# Substitutions in a nanobody against an Acetobacteraceae transcriptional regulator

Target, a transcriptional regulator from Acetobacteraceae or one domain of it: MDTERVARAISAAGGVGSLAQRIGITTQAISQWKRIPHLRVHDVAEATGIPLEELRPDLFRGVTVVRPEGEVVR

Starting nanobody (VHH): EVQLVESGGGLVQPGRSLTLSCAASGFTFGILYAGWYRQAPGKQRELVAAISPRIISIADSVKGRFTISRDNAKNSIYLQMNSLRPEDTALYYCAAVARNSDTAYWGQGTQVTVSS

Folding the sequences together gives this model.
Amino acid sequence: MDTERVARAISAAGGVGSLAQRIGITTQAISQWKRIPHLRVHDVAEATGIPLEELRPDLFRGVTVVRPEGEVVR
Amino acid sequence: EVQLVESGGGLVQPGRSLTLSCAASGFTFGILYAGWYRQAPGKQRELVAAISPRIISIADSVKGRFTISRDNAKNSIYLQMNSLRPEDTALYYCAAVARNSDTAYWGQGTQVTVSS
Repeated sequence: MDTERVARAISAAGGVGSLAQRIGITTQAISQWKRIPHLRVHDVAEATGIPLEELRPDLFRGVTVVRPEGEVVR
Repeated sequence: EVQLVESGGGLVQPGRSLTLSCAASGFTFGILYAGWYRQAPGKQRELVAAISPRIISIADSVKGRFTISRDNAKNSIYLQMNSLRPEDTALYYCAAVARNSDTAYWGQGTQVTVSS
């Protein structure tokens, strides 16, 4: 479940190297993830285009997400 | 070394307001993501509000009462808590990540107690 969500995020970013570069951490850090860390989930969502509630449904159940006007989410 | 220092907690009556502050130091390029989390006794830590360059998240239980904001000049984030209720009683933590760090950072927490 959580490892599948990590794998989905890596695939959506175009690989572990691409994800690492986009969110500004090492590939070593990502390779150790058992689940997407709650402090990285916003960066991962911005890098992958995957909604926050699909990356960490346990954290975003009952949470409203607002995007600033004029920004594009990828 | 990165440090997060929370302030603004305390004991208040229901219906009153508090402003929590979290000042960050030691970041070269500023904070990419920061947020407020809380943990009440016997409960899991939960997200209250978070801010990033493109996204603001806020828990439905505090929507309309709490507002997160950021002051880049002071390298600080704030949580304005209005219309406080006893169920808001918790230890409130600031957390942050930076672009060039593999590590997420947490403050020590500031207690908010809402009681008659």

All structures and effects on binding were computed, not measured. Residues are numbered sequentially along each chain, not by an antibody scheme.

The site centered on the target helix carrying L39, R40, H42, D43 and E46. Binder Y33, Y37, A95, V97, A104 and W106 surrounded target L39, while CDR2 met target H42 and E46. On one flank, binder I56, I58 and D60 paired their backbones with target V66, T64 and G62. On the other, CDR3 reached target R22, T26 and A29. Each mutant was built from the best design so far and compared with it.

## L32S/A104H

The L32S/A104H mutant was superior to the starting design by the score, and both substitutions were kept. Binder A104 had packed only against target L39, whereas the larger histidine also reached P37 and R40 and hydrogen-bonded to R40. Binder residue 32 grazed target D43 before and after. The contacts pointed to the histidine, but the substitutions were not tested separately.

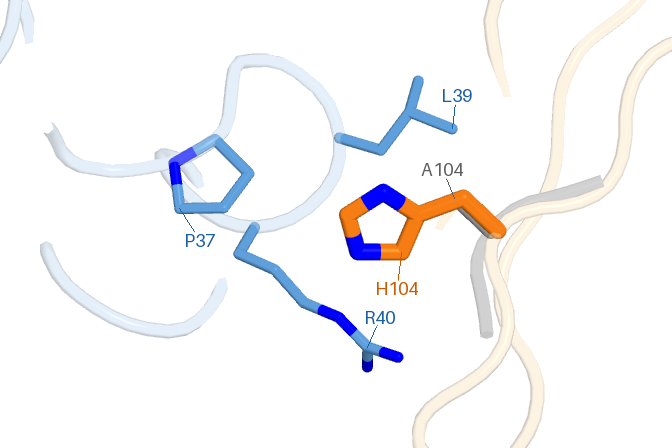
A104H beside target P37, L39 and R40, with the old side chain in gray, the new one in orange and target residues in blue. Each close-up shows one of several predicted models, with close polar atoms joined by dashes; the description keeps to bonds found in a majority of the models.

## D102Q

D102Q was inferior by the score and was discarded. Binder D102 had hydrogen-bonded to the backbone and side chain of target T26, packed against T26 and A29, and bonded through its own backbone to target R40. The mutant could not be placed with confidence, so a need for the short carboxylate could only be inferred.

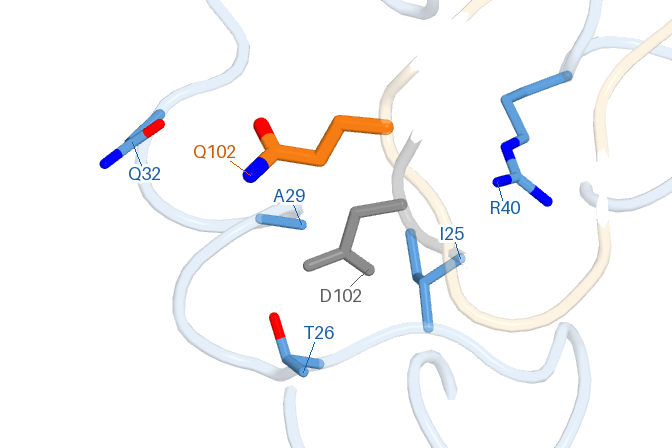
D102Q with target T26, A29 and R40.

## N100G

By the score, N100G was superior, and it was carried forward. Binder residue 100 kept its backbone hydrogen bond to target G24, and neighboring binder R99 gained bonds to the backbone of target Q21 and R22. Glycine allows a wider range of backbone angles, which may have let CDR3 settle against the target.

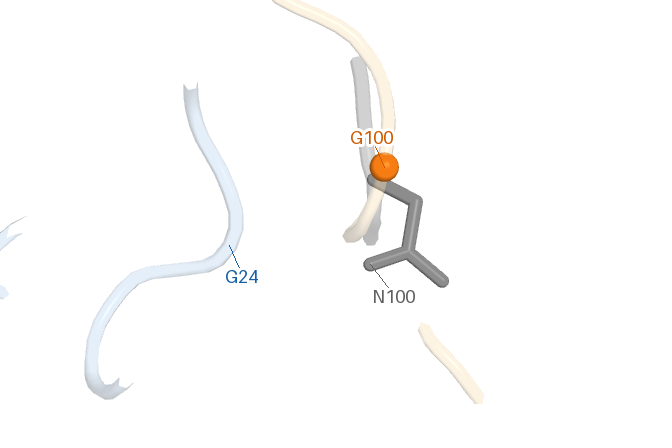
N100G with target G24.

## S32L/H104A

The double reversion S32L/H104A scored as inferior and was dropped. Binder S32, which by now hydrogen-bonded to target D43, gave way to a leucine that only brushed target I23 and D43. Alanine at binder position 104 kept target L39 but lost P37 and R40. Both positions thus gave up a polar contact, and either could have contributed to the decline.

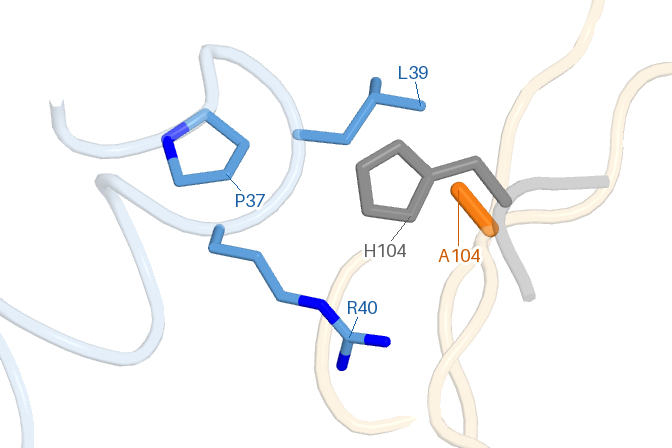
H104A with target P37, L39 and R40.

## R99V

R99V left the score about level and was not adopted. Binder R99 had bonded to the backbone of target Q21 and R22, while valine made no lasting contact. The bond between binder G100 and target G24 also disappeared. These peripheral bonds apparently added little on balance.

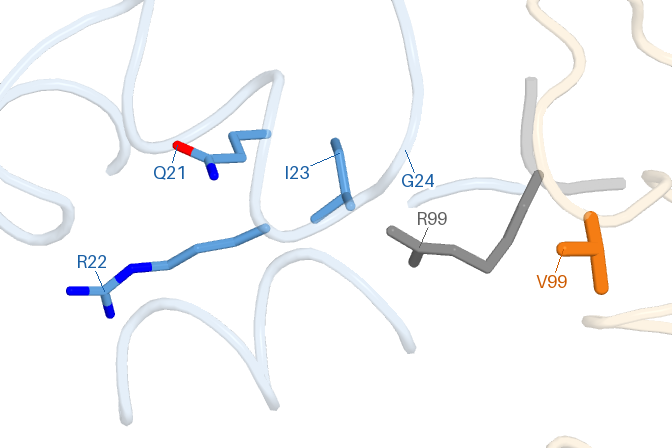
R99V with target Q21, R22, I23 and G24.

## Y33F/V97W

Y33F/V97W was far inferior by the score and was rejected. Binder Y33 had rested against target L39 and H42, and binder V97 against target L39 and R40. No reliable arrangement emerged for the mutant. Tryptophan may have been too bulky for the space that valine filled, although this pair could not establish the cause.

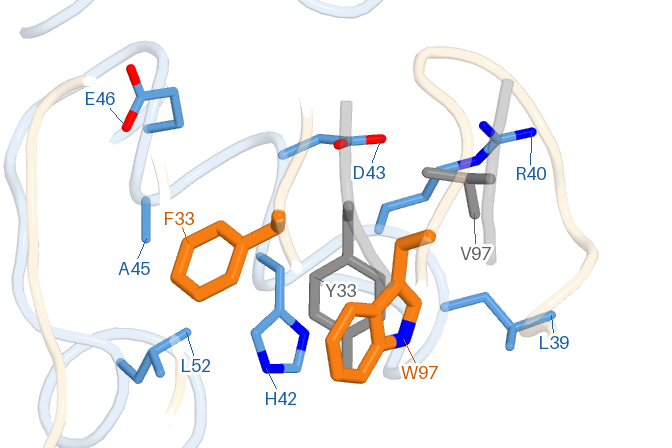
Y33F/V97W with target residues including L39, R40 and H42.

## S32G

S32G gave a design inferior by the score, so serine stayed. Without the hydroxyl, binder residue 32 lost its hydrogen bond to target D43, and binder R99 also lost its bond to target Q21. Together with the leucine variants, this suggested that a small hydrogen-bond donor suited the target carboxylate.

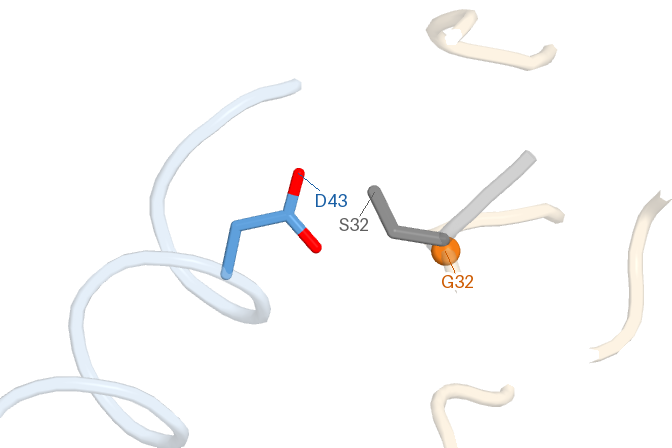
S32G with target D43.

## T103D

T103D proved superior by the score and entered the best design so far. Binder T103 had only skimmed target R40, whereas D103 hydrogen-bonded to it through the binder backbone. Binder R54 also gained a bond to the backbone of target E46. A negative charge near the target arginine plausibly helped, although no salt bridge to it appeared.

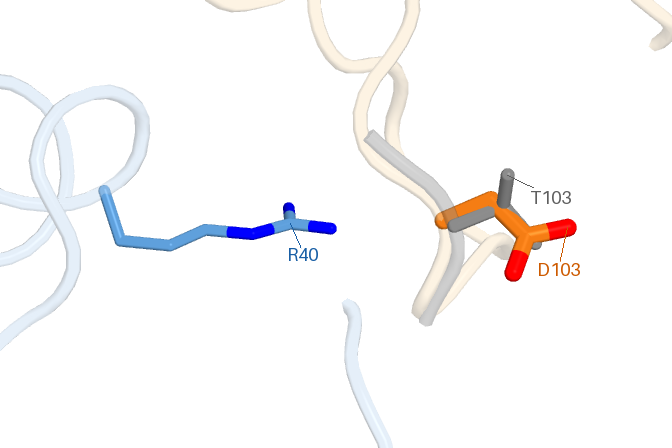
T103D with target R40.

## F29S

The F29S mutant was roughly equivalent by the score and was not retained. Neither side chain at binder position 29 held a steady contact with the target. Elsewhere, a salt bridge between binder R54 and target E46 was lost at no evident cost.

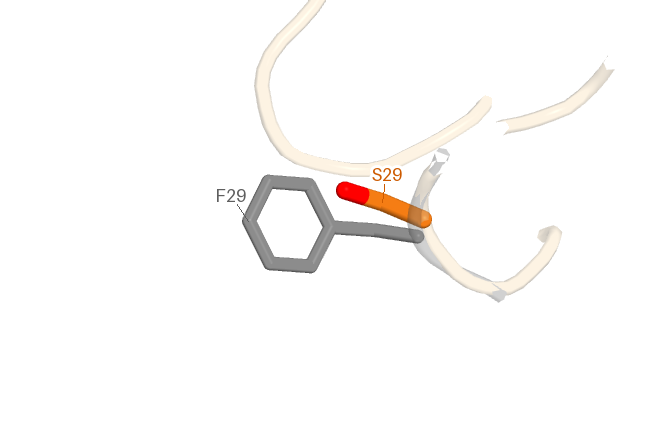
F29S, with no target residue close enough to be drawn.

## Y33F/P53R

Y33F/P53R was superior by the score, and both substitutions were carried forward. Binder F33 packed against target L39 and H42 as tyrosine had. Binder P53 had rested against target E46, and R53 instead bonded to it through the backbone, plausibly using the amide hydrogen that proline lacks. Binder S52 lost its hydrogen bond to target H42, and binder R54 lost both its salt bridge with target E46 and its bond to that residue's backbone.

Neither substitution was isolated, but the tolerance of F33 here made V97W the likelier cause of the earlier large decline.

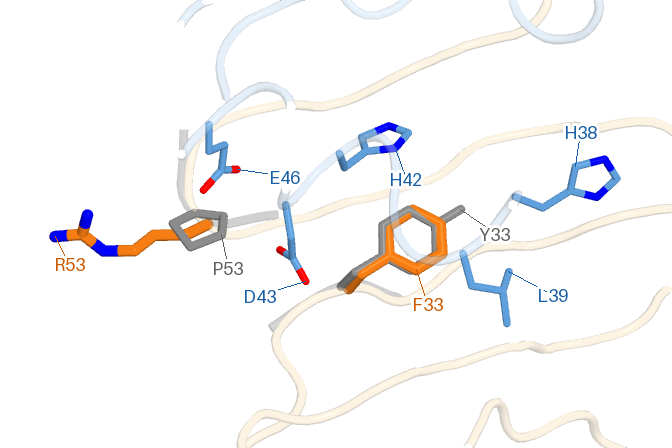
Y33F/P53R with target residues including L39, H42 and E46.

## D102I/Y105L

With D102I/Y105L, the design was far inferior by the score, and neither change was kept. Binder I102 preserved the backbone bond to target R40 but lost the contacts with T26 and A29. Binder R99 came away from target Q21, R22 and G24, and binder residue 105 lost a marginal contact with target L39. Isoleucine cannot replace a carboxylate's hydrogen bonds, which fitted the D102Q result, though Y105L may have shared the responsibility.

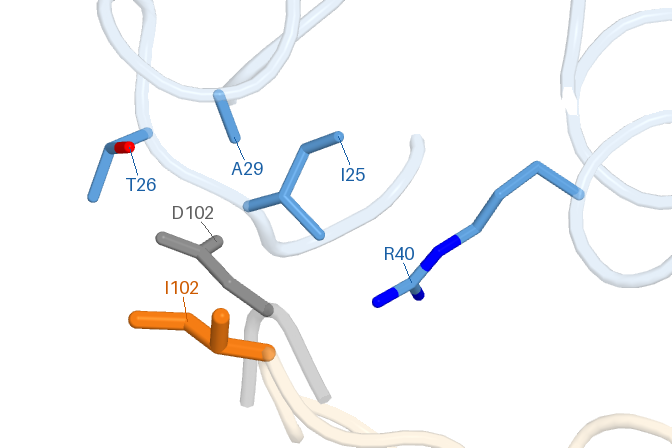
D102I with target I25, T26, A29 and R40.

## S32G/F33Y

S32G/F33Y ranked as inferior by the score and was set aside. Binder residue 33 packed against target L39 and H42 either way, but binder G32 lost the bond to target D43. Bonds from binder R53 to target E46 and from binder R99 to target Q21 and R22 also vanished. Because S32G alone had been inferior, the result did not show a preference for phenylalanine over tyrosine.

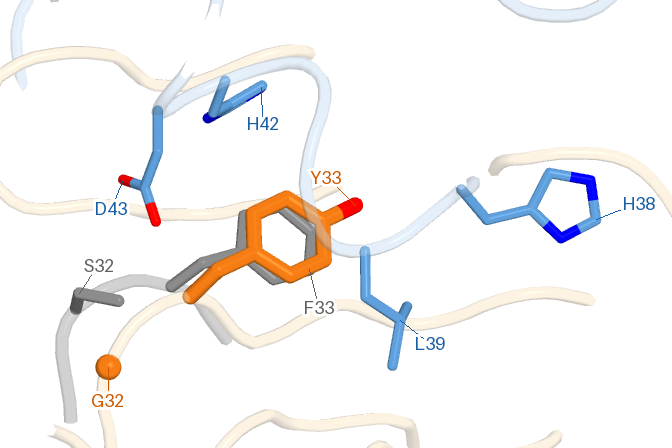
S32G/F33Y with target H38, L39, H42 and D43.

## I55R

The score was essentially unchanged by I55R, and isoleucine remained. Both residues at binder position 55 packed against target H42 and L52. Arginine added packing with target V65 and a bond to the backbone of target R74, but gave up the contacts with E46, and binder R53 lost its bond to that glutamate too. The gains and losses may have canceled.

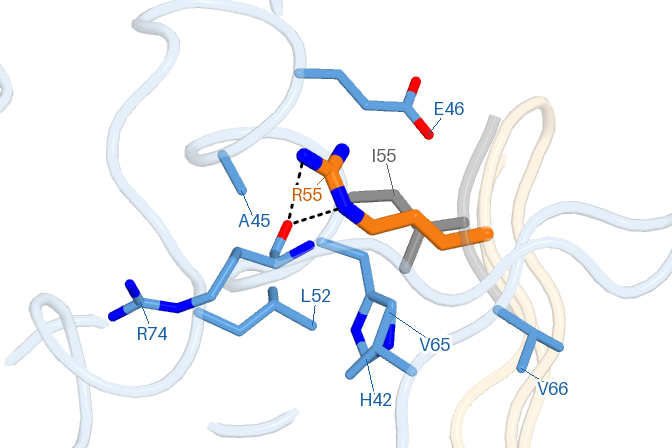
I55R with target residues including H42, E46, L52, V65 and R74.

## S101G

S101G was inferior by the score and went no further. Binder residue 101 kept its backbone bond to target R40 and added one to target G24, while binder R99 lost its contacts with target Q21 and G24. Given the neutral R99V result, these changes did not clearly explain the decline. A second consecutive glycine may have made the loop too flexible.

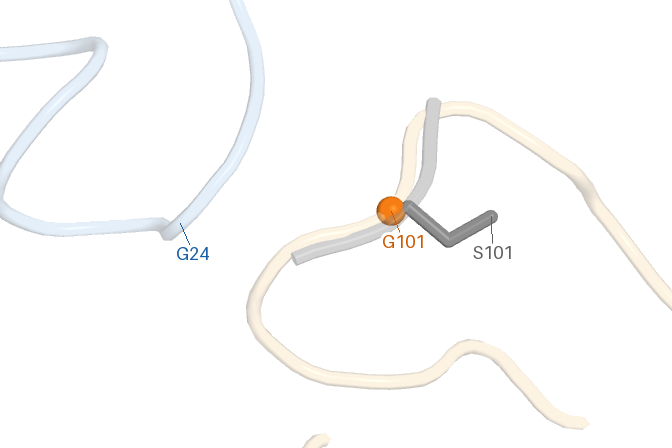
S101G with target G24.

## S52N

Judged by the score, S52N was inferior, and serine was retained. Binder S52 had packed against target H42 and bonded to E46. Asparagine kept these contacts and added bonds to target D43 and the H42 backbone, but binder R53, R54 and I55 all lost their backbone bonds to target E46. The larger side chain probably disturbed the fit of CDR2 around the glutamate.

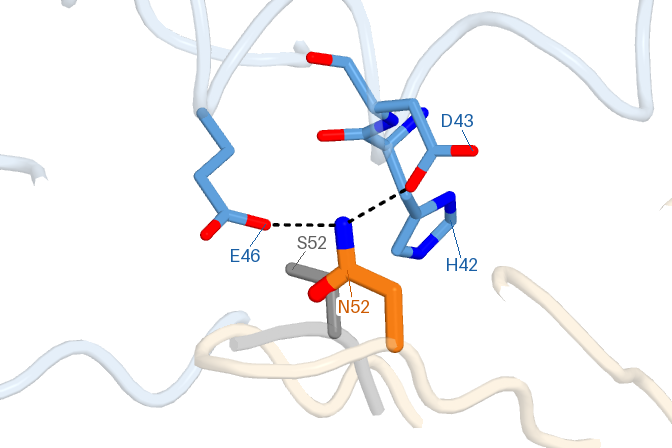
S52N with target H42, D43 and E46.

## D103I

The D103I mutant, inferior by the score, was discarded. Binder residue 103 lost its backbone bond to target R40 and only grazed it, as threonine had. Threonine and isoleucine are both uncharged and β-branched, so the advantage of aspartate could have reflected charge, backbone conformation or both.

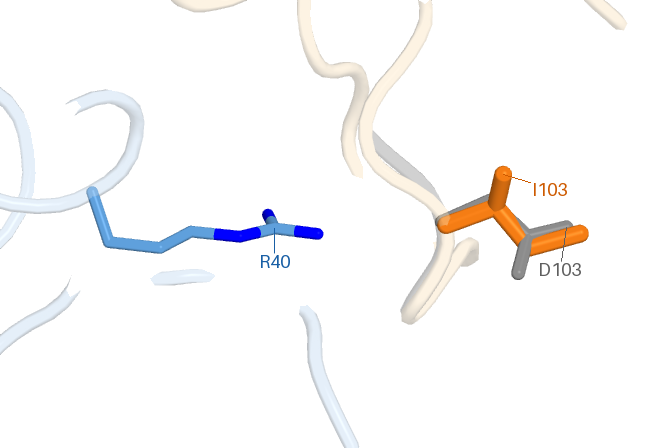
D103I with target R40.

## I56T/R99F

I56T/R99F scored on a par with the best design so far and was not taken up. Binder T56 kept the backbone pairing and packing with target V66 but lost P68. Binder F99 lay against target I23 and G24 without arginine's bonds to Q21 and R22, and binder S101 gained a backbone bond to target G24. Both positions seemed tolerant, although opposing effects could not be excluded.

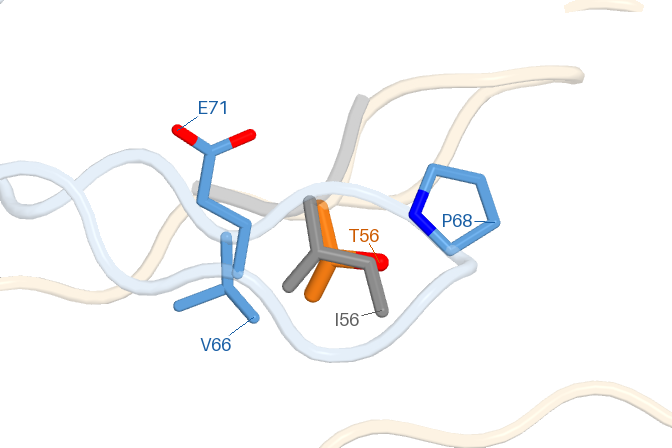
I56T with target V66, P68 and E71.

## F33Q/R54V

F33Q/R54V was far inferior by the score and was rejected. Binder Q33 still packed against target L39 and H42 and added bonds to the backbone of H38 and H42. Binder Y37 and S52 gained bonds to target H38 and H42, respectively. However, although binder V54 still touched target E46, binder residues 52 to 55 all lost their hydrogen bonds to it. That loss, the removal of the aromatic ring, or both may have outweighed the new bonds.

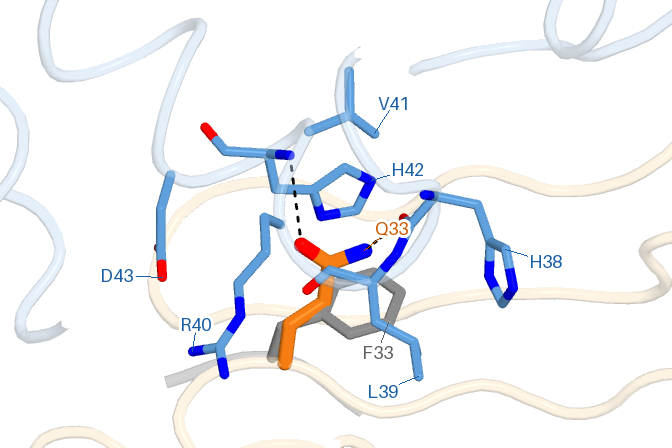
F33Q with target residues including H38, L39 and H42.

## The combined design: L32S/Y33F/P53R/N100G/T103D/A104H

Best design overall: EVQLVESGGGLVQPGRSLTLSCAASGFTFGISFAGWYRQAPGKQRELVAAISRRIISIADSVKGRFTISRDNAKNSIYLQMNSLRPEDTALYYCAAVARGSDDHYWGQGTQVTVSS

This design was far superior to the starting nanobody by the score, and its interface was predicted with moderate confidence.

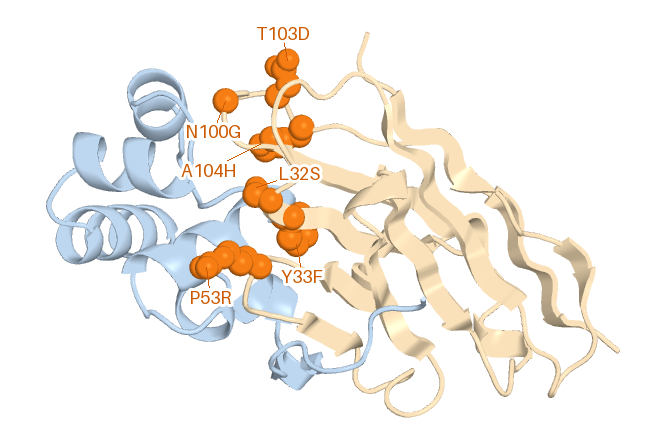
The whole final complex, with the target in pale blue, the binder in pale orange and side chains that differ from the start as orange spheres.

The predictions favored a largely hydrophobic surface around target L39, with an aromatic ring at binder position 33, a compact valine at 97, and a histidine at 104 that also reached target R40. Around this core they favored short polar side chains: binder S32 facing target D43, binder D102 facing target T26, and binder D103 near target R40, with glycine at binder position 100. Target E46 was best accommodated by a small serine at binder position 52 and the backbone of residues 53 to 55, with arginine in place of proline at 53. The backbone pairing with target G62, T64 and V66 persisted, although it was little tested, and binder positions 29, 55, 56 and 99 tolerated the replacements tried.

The predictions disfavored replacing either CDR3 aspartate, placing glycine at binder position 32 or 101, and enlarging binder S52 to asparagine. On the evidence of paired substitutions only, they also disfavored tryptophan at 97 and the F33Q/R54V combination. Mutants that added hydrogen bonds while giving up the CDR2 backbone's hold on target E46 did not improve predicted binding.